# Binder design against Universal stress family protein 5

Target: MYKHILIPIDGSARAYAGLAQGLGLASALGASVTVLTVYSAFRPTSMETVHLEGVHTEYEREATESARSYLSQAAAQADAAGVPCTTEMRESNNPAQTIIDVAMTQGCDLIAMASRGHGGLAAVLLGSQTQKVMAHSTLPVIVYR

Starting binder: DDDDDDDVAIIIKTANGTLIYLYKDGSIKIDNPNGSIVKISDDRVAISTEDKETVQKLDESDPELLEAVKLILKLQQQ

Here is the predicted structure of the unmutated complex.
Amino acid sequence: MYKHILIPIDGSARAYAGLAQGLGLASALGASVTVLTVYSAFRPTSMETVHLEGVHTEYEREATESARSYLSQAAAQADAAGVPCTTEMRESNNPAQTIIDVAMTQGCDLIAMASRGHGGLAAVLLGSQTQKVMAHSTLPVIVYR
Amino acid sequence: DDDDDDDVAIIIKTANGTLIYLYKDGSIKIDNPNGSIVKISDDRVAISTEDKETVQKLDESDPELLEAVKLILKLQQQ
């Protein structure tokens, strides 16, 4: 029986729709959740940008401010759903591996995430990070479309 | 719409690598790592393999998770 679900979010409307579905799952299972957001490390576009300390500082401020906002909204939704919730943020340019690592470190036994669904004519195509999580996770993964 | 991918609502990958596709109409496709495919519709089960020998075997890896996901899909009925 699943007890602890990792739910990654990125602040998009689709991520919040997936969060709502993941919280519904947690409630049905009597599980708690960890909501994780991963923001990109500062990646200057040129060598000259690397030397501008103010640009890096402003990036970090904006990125962490956004992450806190996403997690605050997620915590409020979890509270409204009656689901125990822990929030986490990470800086990484490899979100898929970070999702897997945090799930393992936090003792999660399930990952629930939104797809980057495309509604196209081809086979079900998932966003690249979702595909990587599915390919490399040793935990079960649920993908909402 | 002849492709079954357009009607997929939820995809589950189990720990043993089984892929479970839950469709919007409530039908289920299970794609096992050994190449067998199980399709369930209206409690009917069809099993196909590469050698066409059929063994009726439900995927037991996570029946409780599957039932919970079906319930959530029904409650979120758009």

All structures and binding outcomes here are computed predictions, not measurements.

## Trial 1

Swapping D to Y at position 6, V to E at 8 and K to L at 13 is a large predicted loss against the starting binder, our first reference. The variant has no reliable placement. Binder D6 and V8 make little contact in the reference, whereas strand residue K13 hydrogen-bonds to the backbone of target M134 and V141. Leucine keeps only its main chain for such bonding, which may contribute.

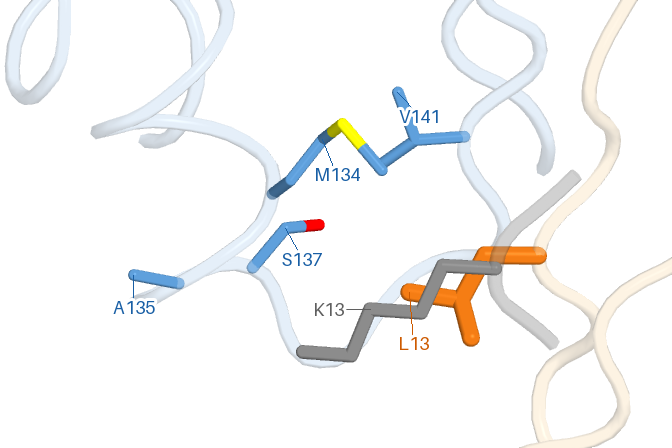
K to L at position 13 near target M134 and V141, with the old side chain gray, the new orange and target residues blue. Each close-up shows one of several predicted models, with close polar atoms joined by dashes; the description keeps to bonds found in a majority of the models.

## Trial 2

When you swap K to I at position 13, L to Y at 65 and V to E at 69, predicted affinity falls sharply. No dependable complex emerges. The reference's helix residue L65 nestles against target Y2, L110 and I142, with V69 grazing I142. Added bulk and charge plausibly disturb this greasy patch.

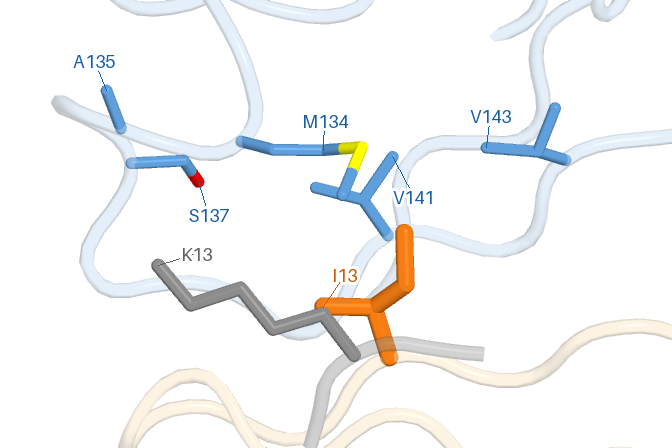
K to I at position 13, near target M134 and V141.

## Trial 3

The binder with D to K at position 5, D to N at 6 and K to E at 13 is predicted to underperform the reference badly. Its placement is uncertain. Charge reverses at both binder D5, whose backbone bonds to target R145, and K13, so neither can be singled out.

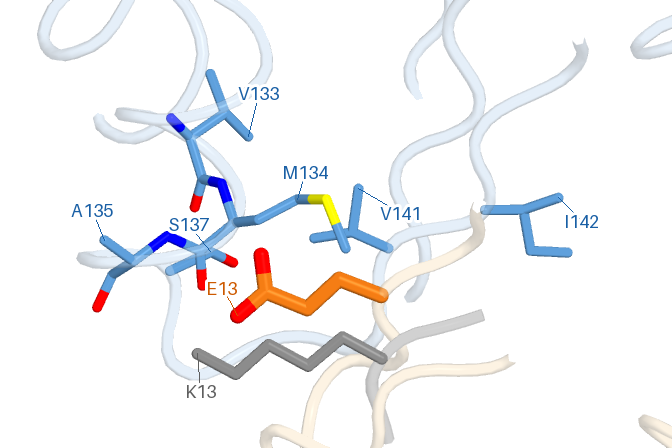
K to E at position 13 near target M134 and V141, overlaid on the earlier pose.

## Trial 4

Swapping I to T at position 11, K to L at 13 and L to Y at 65 is a predicted loss. The model cannot settle on a binding arrangement. Binder I11 and K13 pair with target V143 and V141 in the reference, so these swaps may disturb strand pairing and helix packing together.

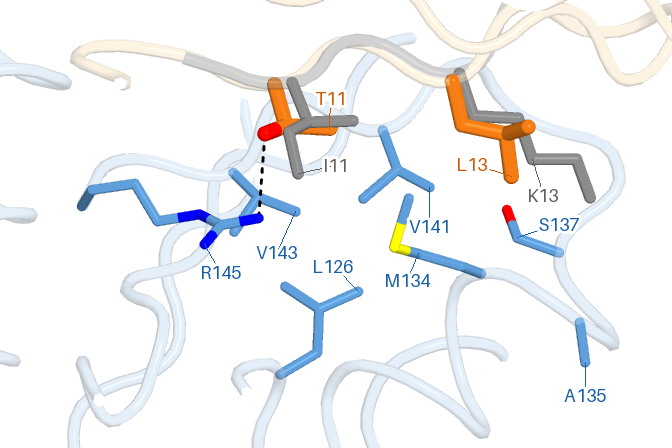
K to L at position 13 and I to T at 11, near target M134, V141 and V143.

## Trial 5

When you swap I to F at position 12 and V to L at 69, predicted affinity rises. Binder I12 rests only on target I142, while F12 also reaches L110, P140 and V141. The binder repositions, bringing its I10 against target I142, and L69 makes no lasting contact. The ring probably fills the hydrophobic surface better, though it is not tested alone. Both swaps enter the reference.

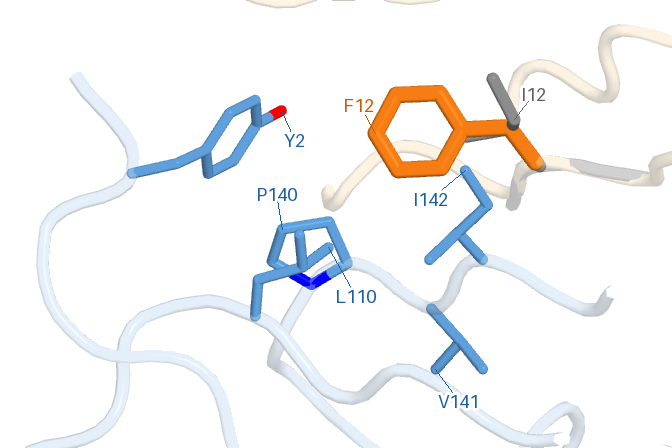
I to F at position 12, near target L110, P140, V141 and I142.

## Trial 6

The binder with K to L at position 13 and E to I at 64 is predicted to underperform the reference. Binder L13 keeps the strand pairing and contact with target M134, but loses the hydrogen bond to M134's backbone. Binder I64 gives up E64's bond to target Y2 and contact with P140. New helix contacts in the altered pose apparently fail to compensate.

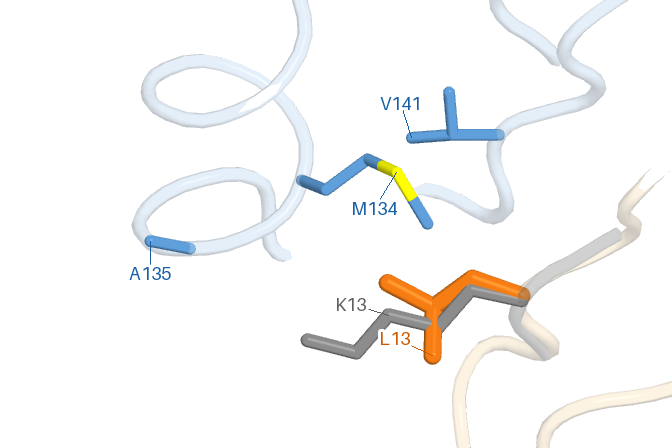
K to L at position 13, near target M134 and V141.

## Trial 7

Swapping D to P at position 5 and E to Q at 64 is a predicted loss. In the binder's loop, P5 preserves D5's contacts with target L125 and R145. Binder Q64 lets go of target Y2 and P140, and F12 leaves target L110. The contacts cast more suspicion on position 64.

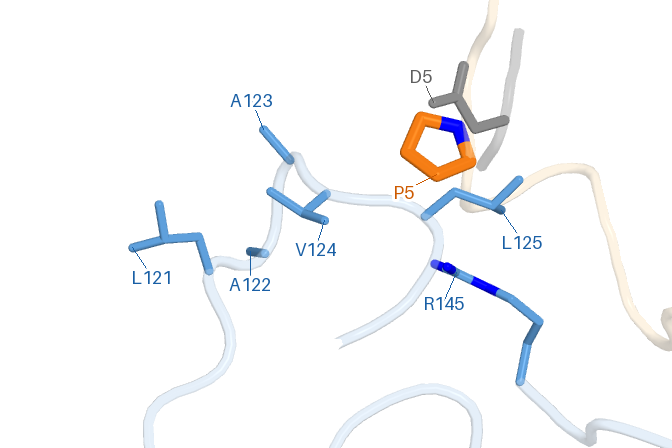
D to P at position 5, near target L125 and R145.

## Trial 8

When you swap E to L at position 67 and K to I at 74, predicted affinity falls. On the binder's helix, L67 adds target Y2 to the existing M1 contact, and I74, like K74, only skims the target around A28 and L29. The contacts do not explain the decline.

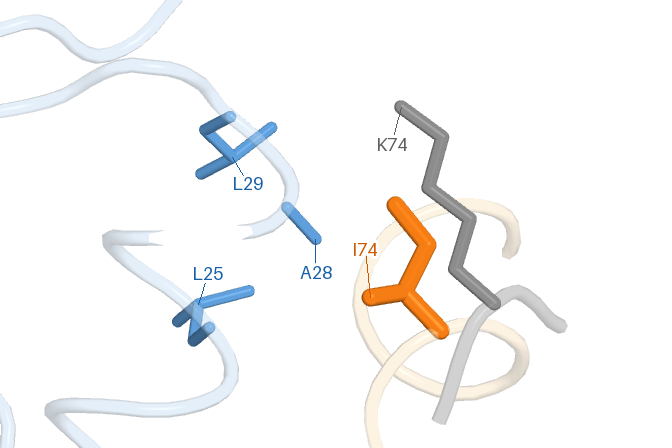
K to I at position 74, near target L25, A28 and L29.

## Trial 9

The binder with I to T at position 11 and L to A at 71 is predicted to trail the reference by far. It finds no convincing placement. In the reference, I11 lies against target L125 and L126, and L71 against target L25 and L29. Smaller side chains probably leave both leucine patches poorly covered.

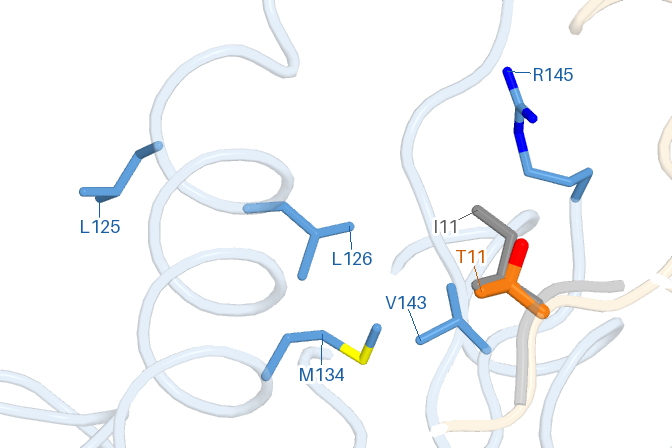
I to T at position 11, near target L125, L126 and V143.

## Trial 10

Swapping I to M at position 11 and L to A at 71 is a large predicted loss. Binder M11 keeps target L126 and the backbone bond to V143, but L125 loses contact with binder positions 5 and 11. Binder A71 falls short of target L25 and L29. Shortening position 71 is a suspect shared with the previous trial, though never isolated.

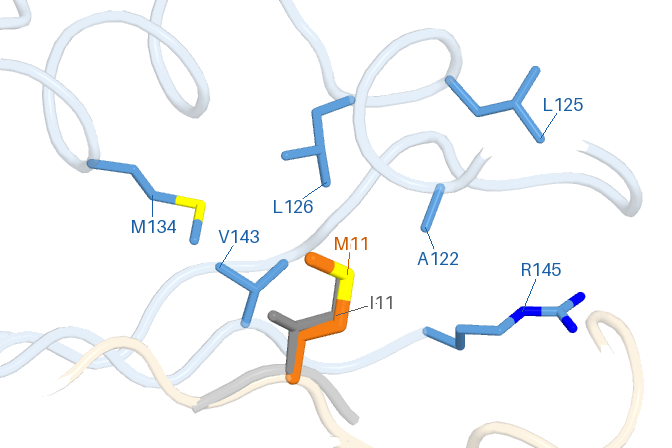
I to M at position 11, near target L125, L126 and V143.

## Trial 11

When you swap T to N at position 14 and A to D at 15, predicted affinity drops. Binder N14 still just brushes target P140, while loop residue D15 presses closer to it than A15 does. The binder moves, gaining some helix contacts but pulling I11 off target L125 and L126, and L71 off target L25. That lost hydrophobic cover may be the cost.

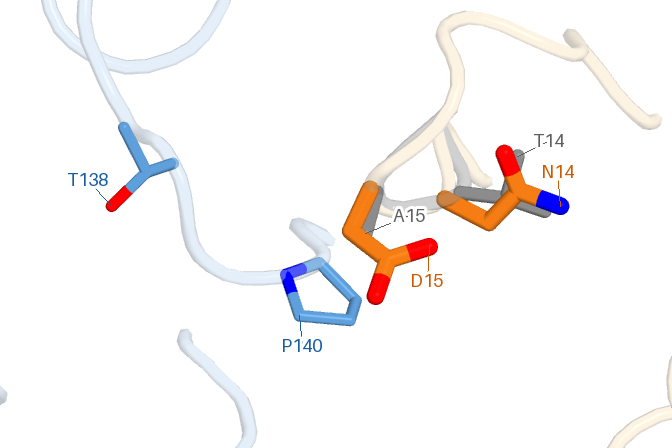
A to D at position 15 and T to N at 14, near target T138 and P140.

## Trial 12

The binder with D to E at position 6, A to G at 9 and I to P at 11 is expected to bind far more weakly than the reference. No trustworthy pose appears. In the reference, D6 forms a salt bridge with target R116, while A9 and I11 pair with target R145 and V143. Flexible glycine and proline, which lacks a backbone NH, likely undermine that pairing.

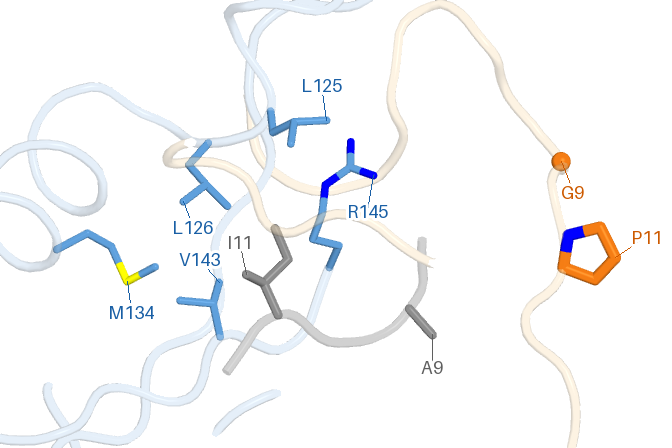
I to P at position 11 and A to G at 9 near target V143 and R145, overlaid on the earlier pose.

## Trial 13

Swapping E to Q at position 64 and E to R at 67 is a predicted loss. Binder Q64 trades target Y2 and P140 for L29, and R67 abandons target M1. As the binder resettles, its I11 and F12 also shed hydrophobic contacts. The two glutamates may help hold this reference in position.

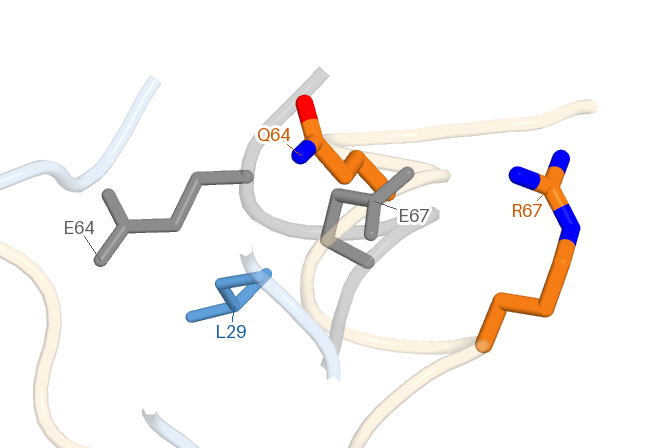
E to Q at position 64 and E to R at 67 near target L29, with the old binder overlaid on the new pose.

## Trial 14

When you swap D to P at position 5, P to Q at 63 and I to Q at 72, predicted affinity rises sharply. Binder P5 retains target L125 and R145, and position 63 stays off the interface. Where binder I72 has no persistent contact, Q72 hydrogen-bonds to target Y144 and the backbone of Q21, and leans against Y144.

The binder reseats, with S61 bonding to target M1's backbone and D62 to target Y2, while its strand sheds some hydrophobic contacts. Polar anchors at both ends of the helix plausibly explain the gain, but no swap is isolated. All three enter the reference.

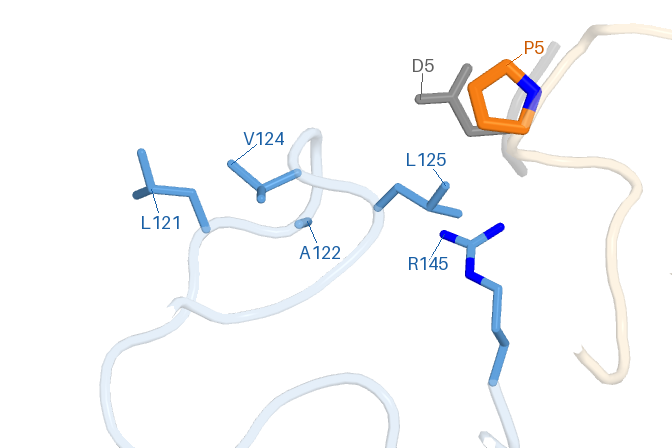
D to P at position 5, near target L125 and R145.

## Trial 15

The binder with P to E at position 5, T to W at 14 and L to Q at 65 is predicted to fall far behind the reference. Its docking is unresolved. The reference's P5 touches target L125 and its T14 skims P140, while L65 sits among target Y2, L25, L110 and I142. Polar glutamine probably suits that hydrophobic cluster poorly.

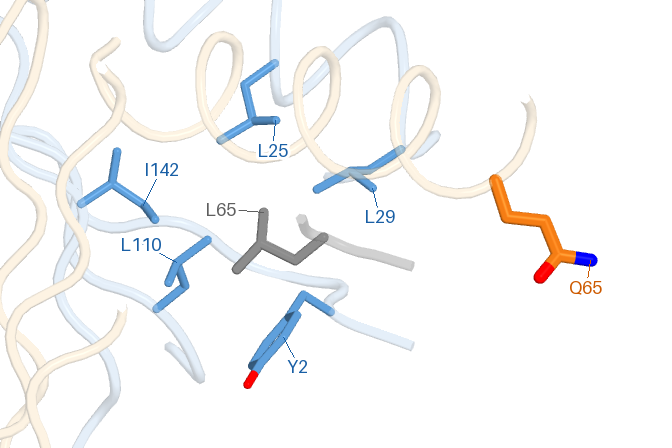
L to Q at position 65 near target Y2, L25, L110 and I142, overlaid on the earlier pose.

## Trial 16

Swapping I to V at position 11 and D to E at 62 is a predicted loss. The shorter binder V11 still pairs with target V143 but misses L125, and the longer E62 loses D62's hydrogen bond to target Y2. Side-chain length seems to matter even when the chemistry is conserved.

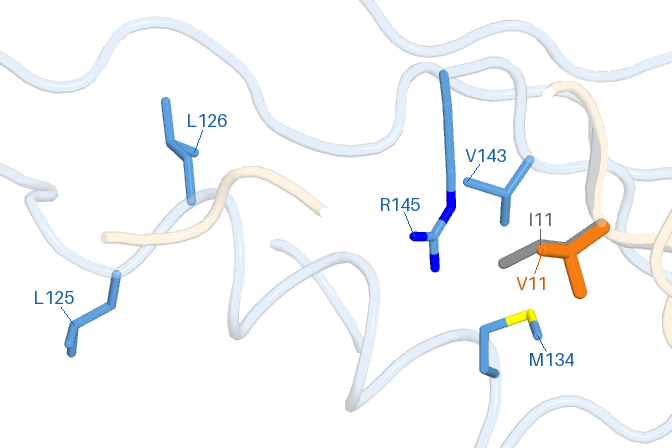
I to V at position 11, near target L125 and V143.

## Trial 17

When you swap F to L at position 12, S to N at 61 and L to F at 65, predicted affinity falls steeply. Binder L12 keeps target I142, but N61 loses contact with target Y2, and F65 exchanges I142 for L29. The binder moves and its L69 leaves target Y144, suggesting that the added bulk displaces the helix.

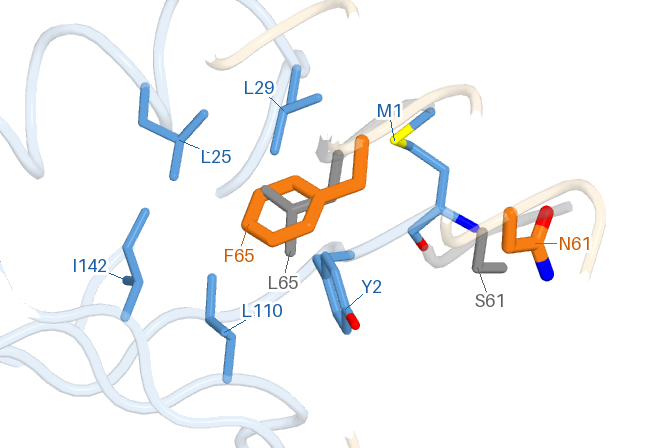
L to F at position 65 and S to N at 61, near target M1, Y2, L29 and I142.

## Trial 18

The binder with F to M at position 12 and A to S at 15 is predicted to underperform the reference by a wide margin. Binder M12 and S15 only graze target I142 and P140, where their predecessors sit snugly. Contacts with target M1, Y144 and R145 also drop away as the pose changes. A rigid ring and a small nonpolar neighbor may seat the strand better.

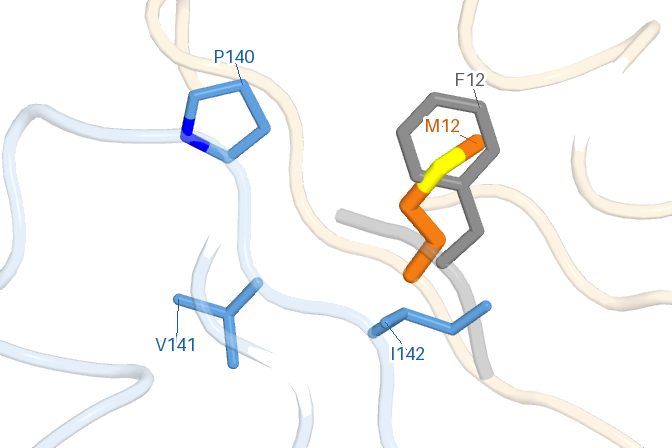
F to M at position 12, near target P140, V141 and I142.

## Trial 19

Swapping A to L at position 15, E to M at 64 and A to M at 68 is a large predicted loss. Binder L15 keeps target P140, M64 settles against target M1, and M68 remains in light contact around target L25 and L29. Binder Q76 gains packing against target Q21, but S61 and L69 come off target Y2 and Y144. Crowding is possible, though the contacts hardly explain so large a drop.

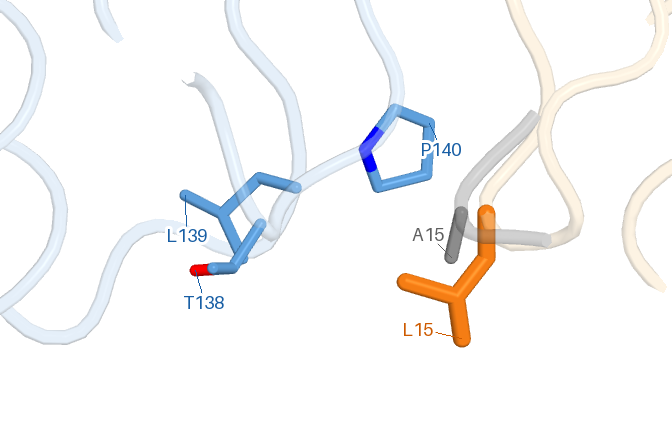
A to L at position 15, near target T138 and P140.

## What the predictions favor

The best design comes from trial 14, with a confidently modelled interface and far better predicted binding than the start. It carries D to P at position 5, I to F at 12, P to Q at 63, V to L at 69 and I to Q at 72.

Final binder: DDDDPDDVAIIFKTANGTLIYLYKDGSIKIDNPNGSIVKISDDRVAISTEDKETVQKLDESDQELLEALKLQLKLQQQ

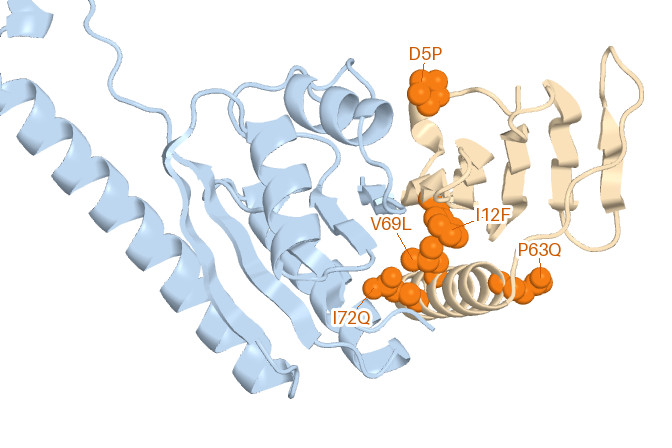
The final complex, with the target pale blue, the binder pale orange and side chains changed from the start as orange spheres.

The predictions favor a binder strand whose A9, I11 and K13 pair with target R145, V143 and V141. Its preferred side chains are isoleucine at 11 for target L125, an aromatic ring at 12 for I142, lysine at 13 for M134's backbone, and alanine at 15 beside P140.

On the binder's helix, they favor leucines at 65 and 69 over the hydrophobic patch around target L25 and I142. Polar residues flank them: short S61 and D62 bond to target M1 and Y2, while Q72 and Q76 bond around target Q21, with Q72 also reaching Y144.

The swaps to avoid, all judged in combination, are glycine or proline in the paired strand, replacing K13, shrinking I11 or L71, putting polar or aromatic residues at 65, and adding hydrophobic bulk at the helix's margins.